Substitutions in a nanobody against a fungal lipid transfer protein

Target, a phosphatidylglycerol/phosphatidylinositol transfer protein from Gigasporaceae (possibly one domain of it): MNQKFILAFILLVALSNPYDHFNIIVSPDPLIPGQNATFSVSGTLKQDITNNGVLIIEFQNQYFVPVGVDPTTSVPQTTAGNQFNVIFELKVPPNLPSSYNILAMIENGDVPIGCAIAQVN

Starting nanobody: QVQLVESGGGLVQAGGSLRLSCAASGYLSPDTMMGWFRQAPGKEREGVAAMLILFEITLYADSVKGRFTISRDKGKNTVYLQMDSLKPEDTATYYCAAYIFRDTSDGGYHWGQGTQVTVSS

Modelled complex:
């Protein structure tokens, strides 16, 4: 296999996962069931977010089952290659158990862009 | 609609390794989570590891972090659980599950029949 084919395989493997793994920071940490909290989701984009960007938050119990509804907020328009930071204030489900997961998904017009996750306990 | 076929359970000595496989058939939406739960006699079923398939984002129970690895076969609806450094307390029936991330209104959980893992001291 010549060096051009080896480079092409390496590039294809590097691009095989087009979706970003973002950072998520919550405040307060740990979350307090039934109270408001701030969720900061940030990262560098591989794909554009146009005027149809949304951030979706899902809380899950220890069985990976959603707790409550999945709140959403709009995400500002951002060009690929740039850093973004979205801040979302929302009420923590009052029935959030002591062990839980937080999934944050960013979509652009129903197209998945990237995710962040936090596990507690 | 979703059917799960598990394999790879068995008897192993403490410190040993096993790899579980779960093949899913039927439609899986981009939001599908697949994962592993376990239940020992006299205990409640607990989550072990899960993956949000599209993003390859993983979740682990604290008791298995660093020892178990969930992975998938790209291009197939198959997830694996590599279990290393096995302990007698890992003895349980292991269940594969598939779950749709944002929509559980129709009972979006599908379970495999389980495979026994027994770790002898």
């Amino acid at each position: 296999m010549n060096q051009k084919f080896i480079l092409a395989f390496i590039l294809l493997v590097a691009l095989s996962n087009p979706y970003d793994h973002f950072n998520i920071i919550v405040s307060p940490d740990p979350l307090i069931p039934g109270q408001n909290a701030t969720f900061s989701v940030s990262g560098t984009l591989k794909q554009d977010i146009t005027n149809n960007g949304v951030l979706i938050i899902e809380f899950q119990n220890q069985y990976f089952v959603p707790v409550g509804v999945d709140p959403t907020t709009s995400v500002p328009q951002t060009t690929a290659g740039n850093q973004f930071n979205v801040i979302f204030e929302l009420k923590v489900p009052p029935n959030l158990p002591s062990s839980y997961n937080i999934l944050a998904m960013i979509e652009n017009g129903d197209v998945p862009i990237g995710c962040a996750i936090a596990q507690v306990n | 609609q979703v059917q799960l076929v598990e394999s790879g359970g068995g008897l192993v000595q403490a410190g040993g390794s096993l790899r579980l496989s779960c093949a899913a058939s039927g439609y899986l939406s981009p939001d599908t989570m697949m994962g592993w739960f376990r239940q020992a006699p006299g205990k409640e079923r607990e989550g072990v590891a899960a993956m949000l398939i599209l993003f390859e984002i993983t979740l682990y129970a604290d008791s298995v972090k660093g020892r178990f690895t969930i992975s998938r076969d790209k291009g197939k609806n198959t997830v694996y659980l590599q279990m290393d450094s096995l302990k007698p307390e890992d003895t349980a029936t292991y269940y594969c599950a598939a779950y749709i991330f944002r929509d559980t209104s129709d009972g979006g959980y599908h379970w495999g029949q389980g495979t026994q893992v027994t770790v002898s001291s």

The site lay across target strands bearing I56, E58, L103, M105, P112, C115 and I117, bordered by loops containing Y19, H21, F64 and D70. Numbering is sequential along each chain and follows no antibody scheme. All structures and binding changes were computed, and none was measured. Substitutions refer to the binder, and each design was built on and compared with the best so far, called the working design.

1. R102G removed an arginine from CDR3 of the starting nanobody, which had no reliable placement on the target. According to the prediction, the variant bound better, and it became the working design. The backbone of G102 formed hydrogen bonds to target E58 and D70. Glycine's small size and flexibility may have let the loop approach these carboxylates.

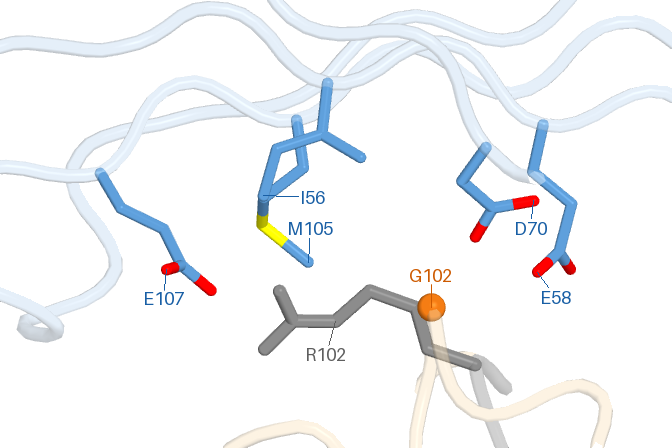
R102G near target E58 and D70, with the old side chain gray, the new one orange and target residues blue. The close-ups each come from a single predicted structure, whose polar contacts are dashed; the text counts only contacts that most of the models share.

2. I57L changed a CDR2 residue resting against target H21, C115 and I117, while F101Y added a hydroxyl to a CDR3 ring lying on target I56, E58, L103 and M105. The pair was marked as probably a far worse binder and was dropped. The nanobody could no longer be placed reliably. A buried hydroxyl or the shifted methyl branch might have been responsible.

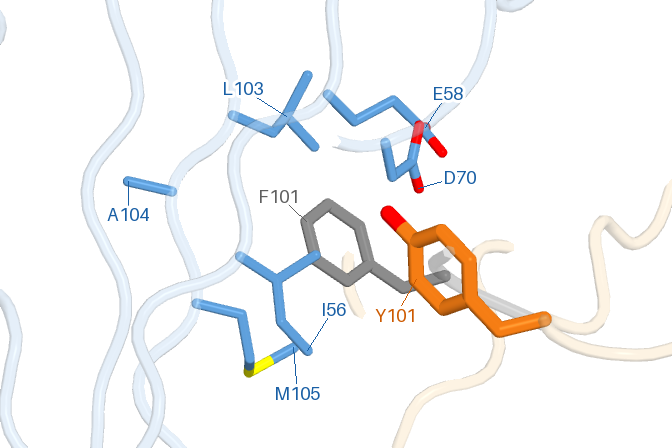
F101Y laid onto the earlier design's pose, near target I56, E58, L103 and M105.

3. L54Y and I57A altered CDR2, where L54 touched target Y19 and P112, and I57 touched target H21, C115 and I117. With both, predicted binding came out much stronger, and they were kept. Y54 retained the leucine's partners, while A57 reached only target I117. The ring may have offered more surface, or the alanine relieved crowding, but the contacts did not explain so large a gain.

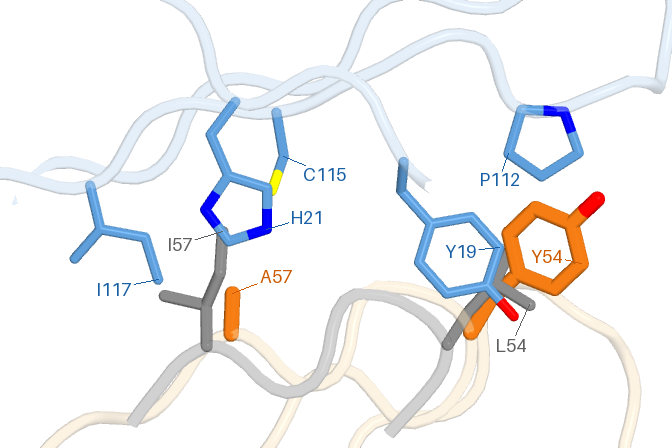
L54Y and I57A with target Y19, H21, P112, C115 and I117.

4. Y99R, D103E and G108A all lay in CDR3. Y99 had hydrogen-bonded to target E58 and Q60, D103 had grazed target D70, and G108 had no lasting partner. In this model, the three appeared to leave the nanobody far better at binding, and all were carried forward. R99 formed a salt bridge with target E58, whereas E103 and A108 made no persistent contact. The charge pair was a plausible cause, although it was not tested alone.

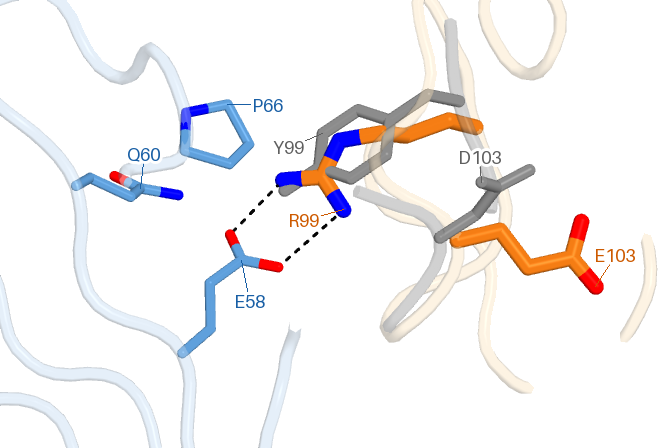
Y99R and D103E with target E58, Q60 and P66.

5. P30K replaced a CDR1 proline that leaned on target P112. Given this substitution, the nanobody was expected to bind about as before, and the working design stood. K30 touched the same residue, suggesting that the hydrocarbon part of lysine served as well as the ring.

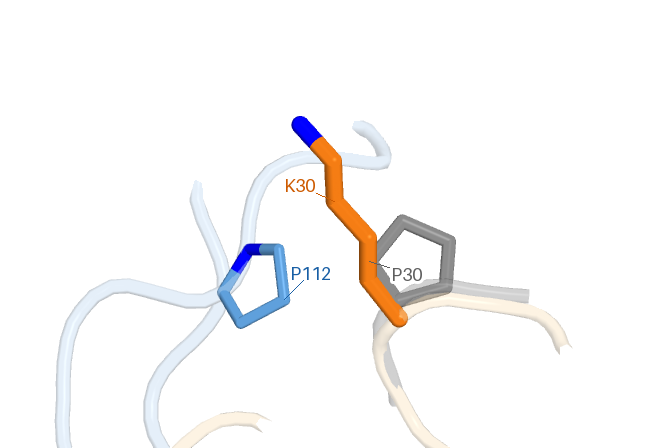
P30K beside target P112.

6. D31F replaced a CDR1 aspartate that touched target M105 and lay near the like charge of target E107. L59Y enlarged a CDR2 leucine nestled among target F64, N101, I117 and Q119. The prediction was for weaker binding, and neither was kept. F31 spread over target I56, E58, L103, A104 and M105, but the pose shifted and Y59 met only target Y63 and F64. The rings may have won new contacts at the expense of the existing fit.

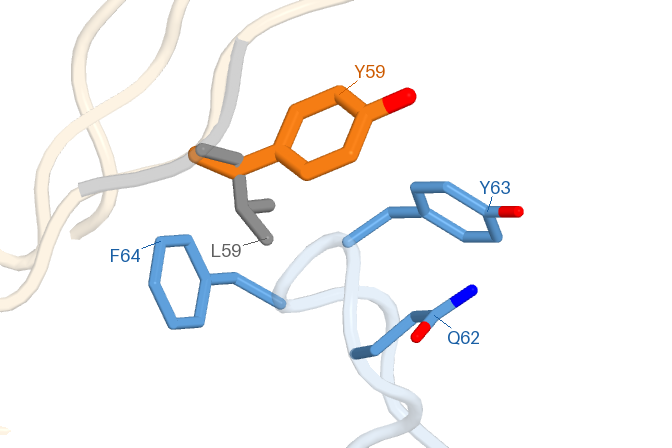
L59Y with target Q62, Y63 and F64, the old binder laid onto the new pose.

7. L59P, R99L and T104S changed the leucine by target F64 and I117, the arginine paired with target E58, and a CDR3 threonine touching target P66. This design was judged a probable large loss in binding and was discarded. No dependable pose emerged. Leucine could not form the salt bridge, and proline may have distorted the backbone at position 59.

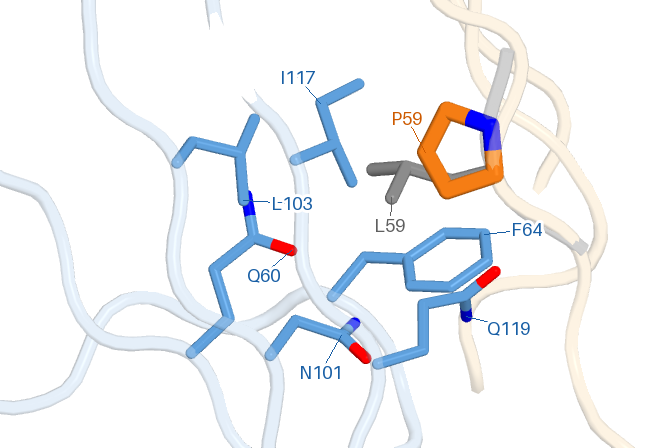
L59P laid onto the earlier design's pose, near target F64, N101, I117 and Q119.

8. M33L changed a CDR1 methionine touching target L103, and Y54I replaced a tyrosine that by then only brushed target P18. Modelled binding came out stronger, and both entered the working design. L33 still met target L103, and I54 lay against target Y19 and P112. Binder L52 also gained contact with target L103, and binder D62 with target N121. The compact, branched side chains may have seated the interface more closely.

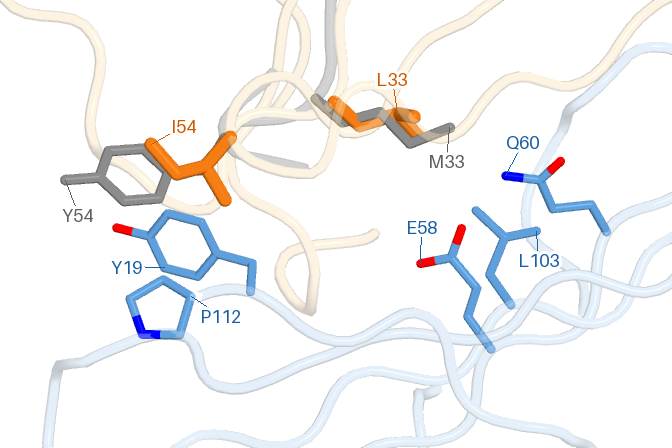
Y54I and M33L with target Y19, L103 and P112.

9. D31V and L59F returned to the aspartate by target M105 and E107 and the leucine by target F64 and I117. In the model, they left the nanobody far worse at binding, and they were set aside. Its placement became uncertain. As in design 6, a ring at position 59 may have been too bulky, though both designs also removed D31.

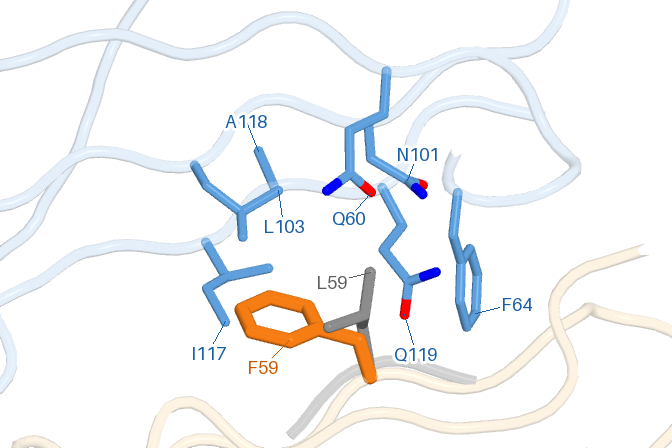
L59F laid onto the earlier design's pose, near target F64, N101, I117 and Q119.

10. P30I and D31W changed the CDR1 residues touching target P112 and M105, respectively. L52R replaced a CDR2 leucine lying on target L103, M105, C115 and I117. So altered, the nanobody was expected to bind far worse, and the working design remained. No credible pose was found. Burying a charge in that nonpolar patch was probably costly, and tryptophan may have added crowding.

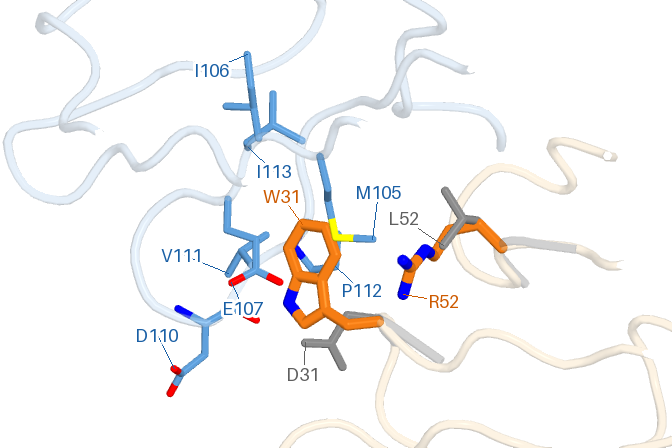
L52R and D31W laid onto the earlier design's pose, near target M105, E107 and P112.

11. L59S and F101H put polar residues in place of the leucine by target F64 and I117 and the ring on target I56, E58, L103 and M105. According to the prediction, the variant bound far worse, and it was rejected. In a different pose, S59 touched target F64 and hydrogen-bonded to the backbone of target Q62, while H101 had no stable partner. The new bond apparently could not replace the lost hydrophobic packing.

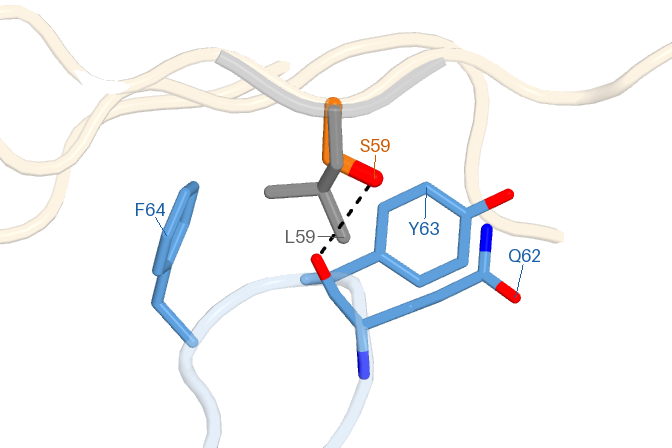
L59S with target Q62, Y63 and F64, the old binder laid onto the new pose.

12. L52R and T104E placed charges where leucine had covered target L103, M105, C115 and I117 and threonine had met target P66. The result was probably a far weaker binder, by computation, and was not retained. R52 left the nonpolar patch for a salt bridge with target E58, and E104 found no lasting contact. Binder G47 also lost its backbone hydrogen bond with target Y63. The new charge pair seemed a poor exchange for these interactions.

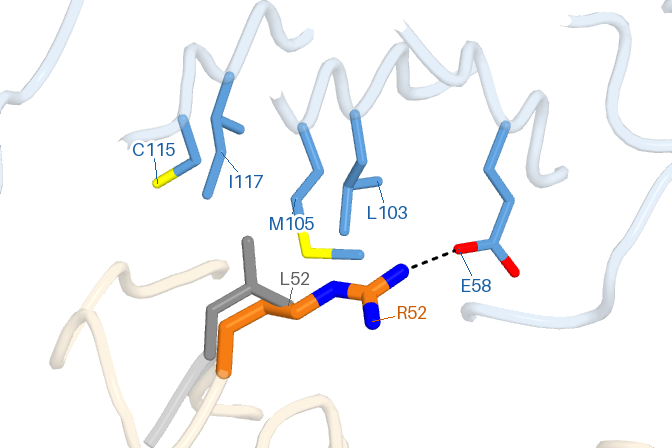
L52R with target E58, L103, M105, C115 and I117.

13. F55Y modified a CDR2 ring that contacted target Y19, M105 and P112 through C115, with its backbone hydrogen-bonded to target H21. R99N replaced the partner of target E58. Predicted binding came out much weaker, and both were dropped. Y55 kept most of these contacts and added a backbone hydrogen bond to target N17, whereas N99 merely skimmed target P66. The missing salt bridge was the likelier cause, although the hydroxyl could have contributed.

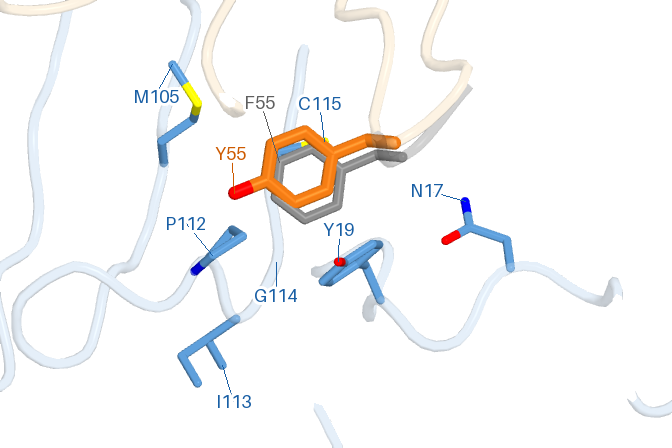
F55Y with target N17, Y19, M105, P112 and C115.

14. F55I alone exchanged that ring, seated between target Y19, M105 and P112 through C115, for a branched aliphatic side chain. In this model, the nanobody appeared to bind worse, so F55 stayed. I55 touched only target Y19, H21 and C115 and lacked the backbone hydrogen bond. Binder D31 lost target M105, and binder L33 and L52 lost target L103. The ring's reach probably helped seat its neighbours too.

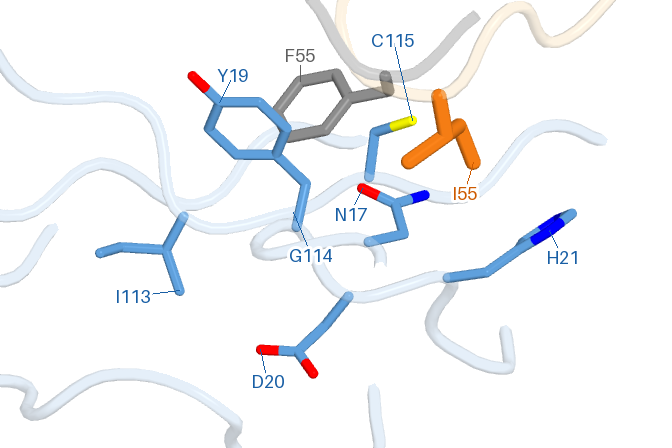
F55I with target Y19, H21, I113, G114 and C115.

15. Y109M replaced a CDR3 tyrosine in glancing contact with target F64. The nanobody was expected to bind about the same, and the substitution was not adopted. M109 made no persistent contact, suggesting that the tyrosine had contributed little.

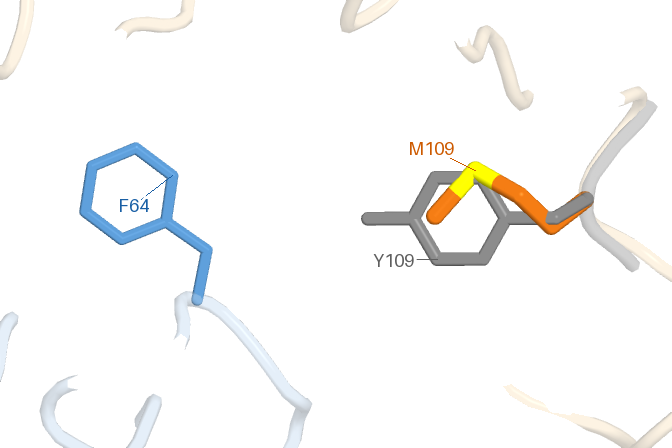
Y109M near target F64.

16. P30M again changed the proline beside target P112. The prediction showed essentially unchanged binding, and the working design stood. M30 kept that contact, although binder L52 lost touch with target I117. As with lysine, a stretch of hydrocarbon seemed sufficient here.

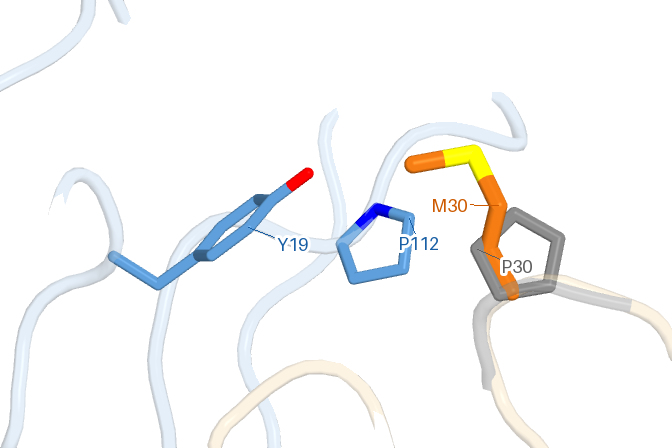
P30M with target Y19 and P112.

17. P30F, L52Y and A57I enlarged the proline by target P112, the leucine over target L103, M105, C115 and I117, and an alanine only lightly touching target H21, C115 and I117. The design was rated as probably a far worse binder and was discarded. F30 touched target D110 and P112, and I57 met target C115 and I117. Y52 hydrogen-bonded to target E58 and Q60 but kept only target L103 of its former partners. Like arginine, tyrosine may have covered the nonpolar patch poorly.

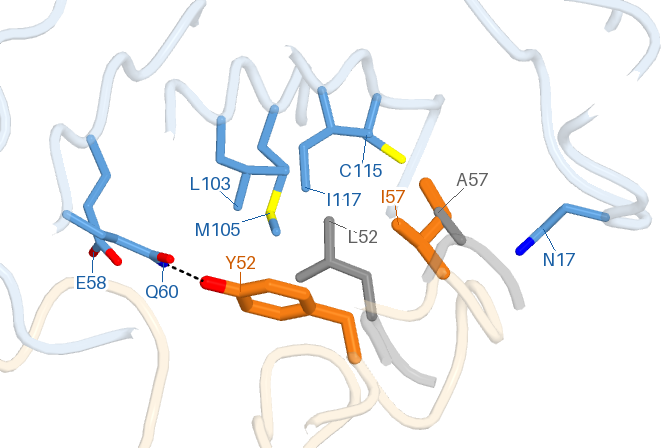
L52Y and A57I with target E58, Q60, L103, C115 and I117.

The best overall was design 8, which had a confidently modelled interface and was predicted to bind far better than the start. It carried M33L, L54I, I57A, Y99R, R102G, D103E and G108A.

Its sequence: QVQLVESGGGLVQAGGSLRLSCAASGYLSPDTLMGWFRQAPGKEREGVAAMLIIFEATLYADSVKGRFTISRDKGKNTVYLQMDSLKPEDTATYYCAARIFGETSDGAYHWGQGTQVTVSS

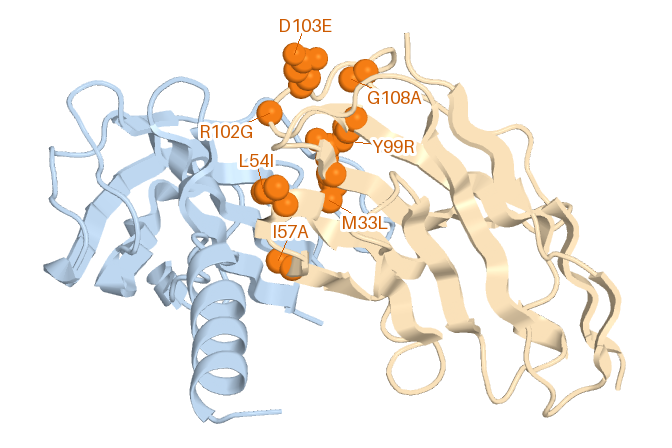
The final complex, with the target pale blue, the binder pale orange and side chains differing from the start as orange spheres.

The predictions favored closely fitted hydrophobic side chains over the target's strands: binder L33, L52 and F101 around target L103 and M105, binder I54 and F55 by target Y19 and P112, and binder L59 between target F64 and I117. They also favored arginine at binder position 99 to pair with target E58, glycine at 102 for a backbone approach to target D70, and a small residue at 57. The binder's framework extended the interface, with F37, E46 and G47 against target Y63 and F64, and Y60 and D62 hydrogen-bonded to target Q119 and N121. Binder position 30 tolerated lysine or methionine, and 109 tolerated methionine.

The predictions disfavored removing the ring of binder F55, an effect seen in isolation. They also went against every design that replaced binder D31, L52, L59, R99 or F101, though these substitutions always came with others. On that weaker evidence, the changes to avoid were extra bulk or polarity in the hydrophobic contacts and loss of the salt bridge from position 99.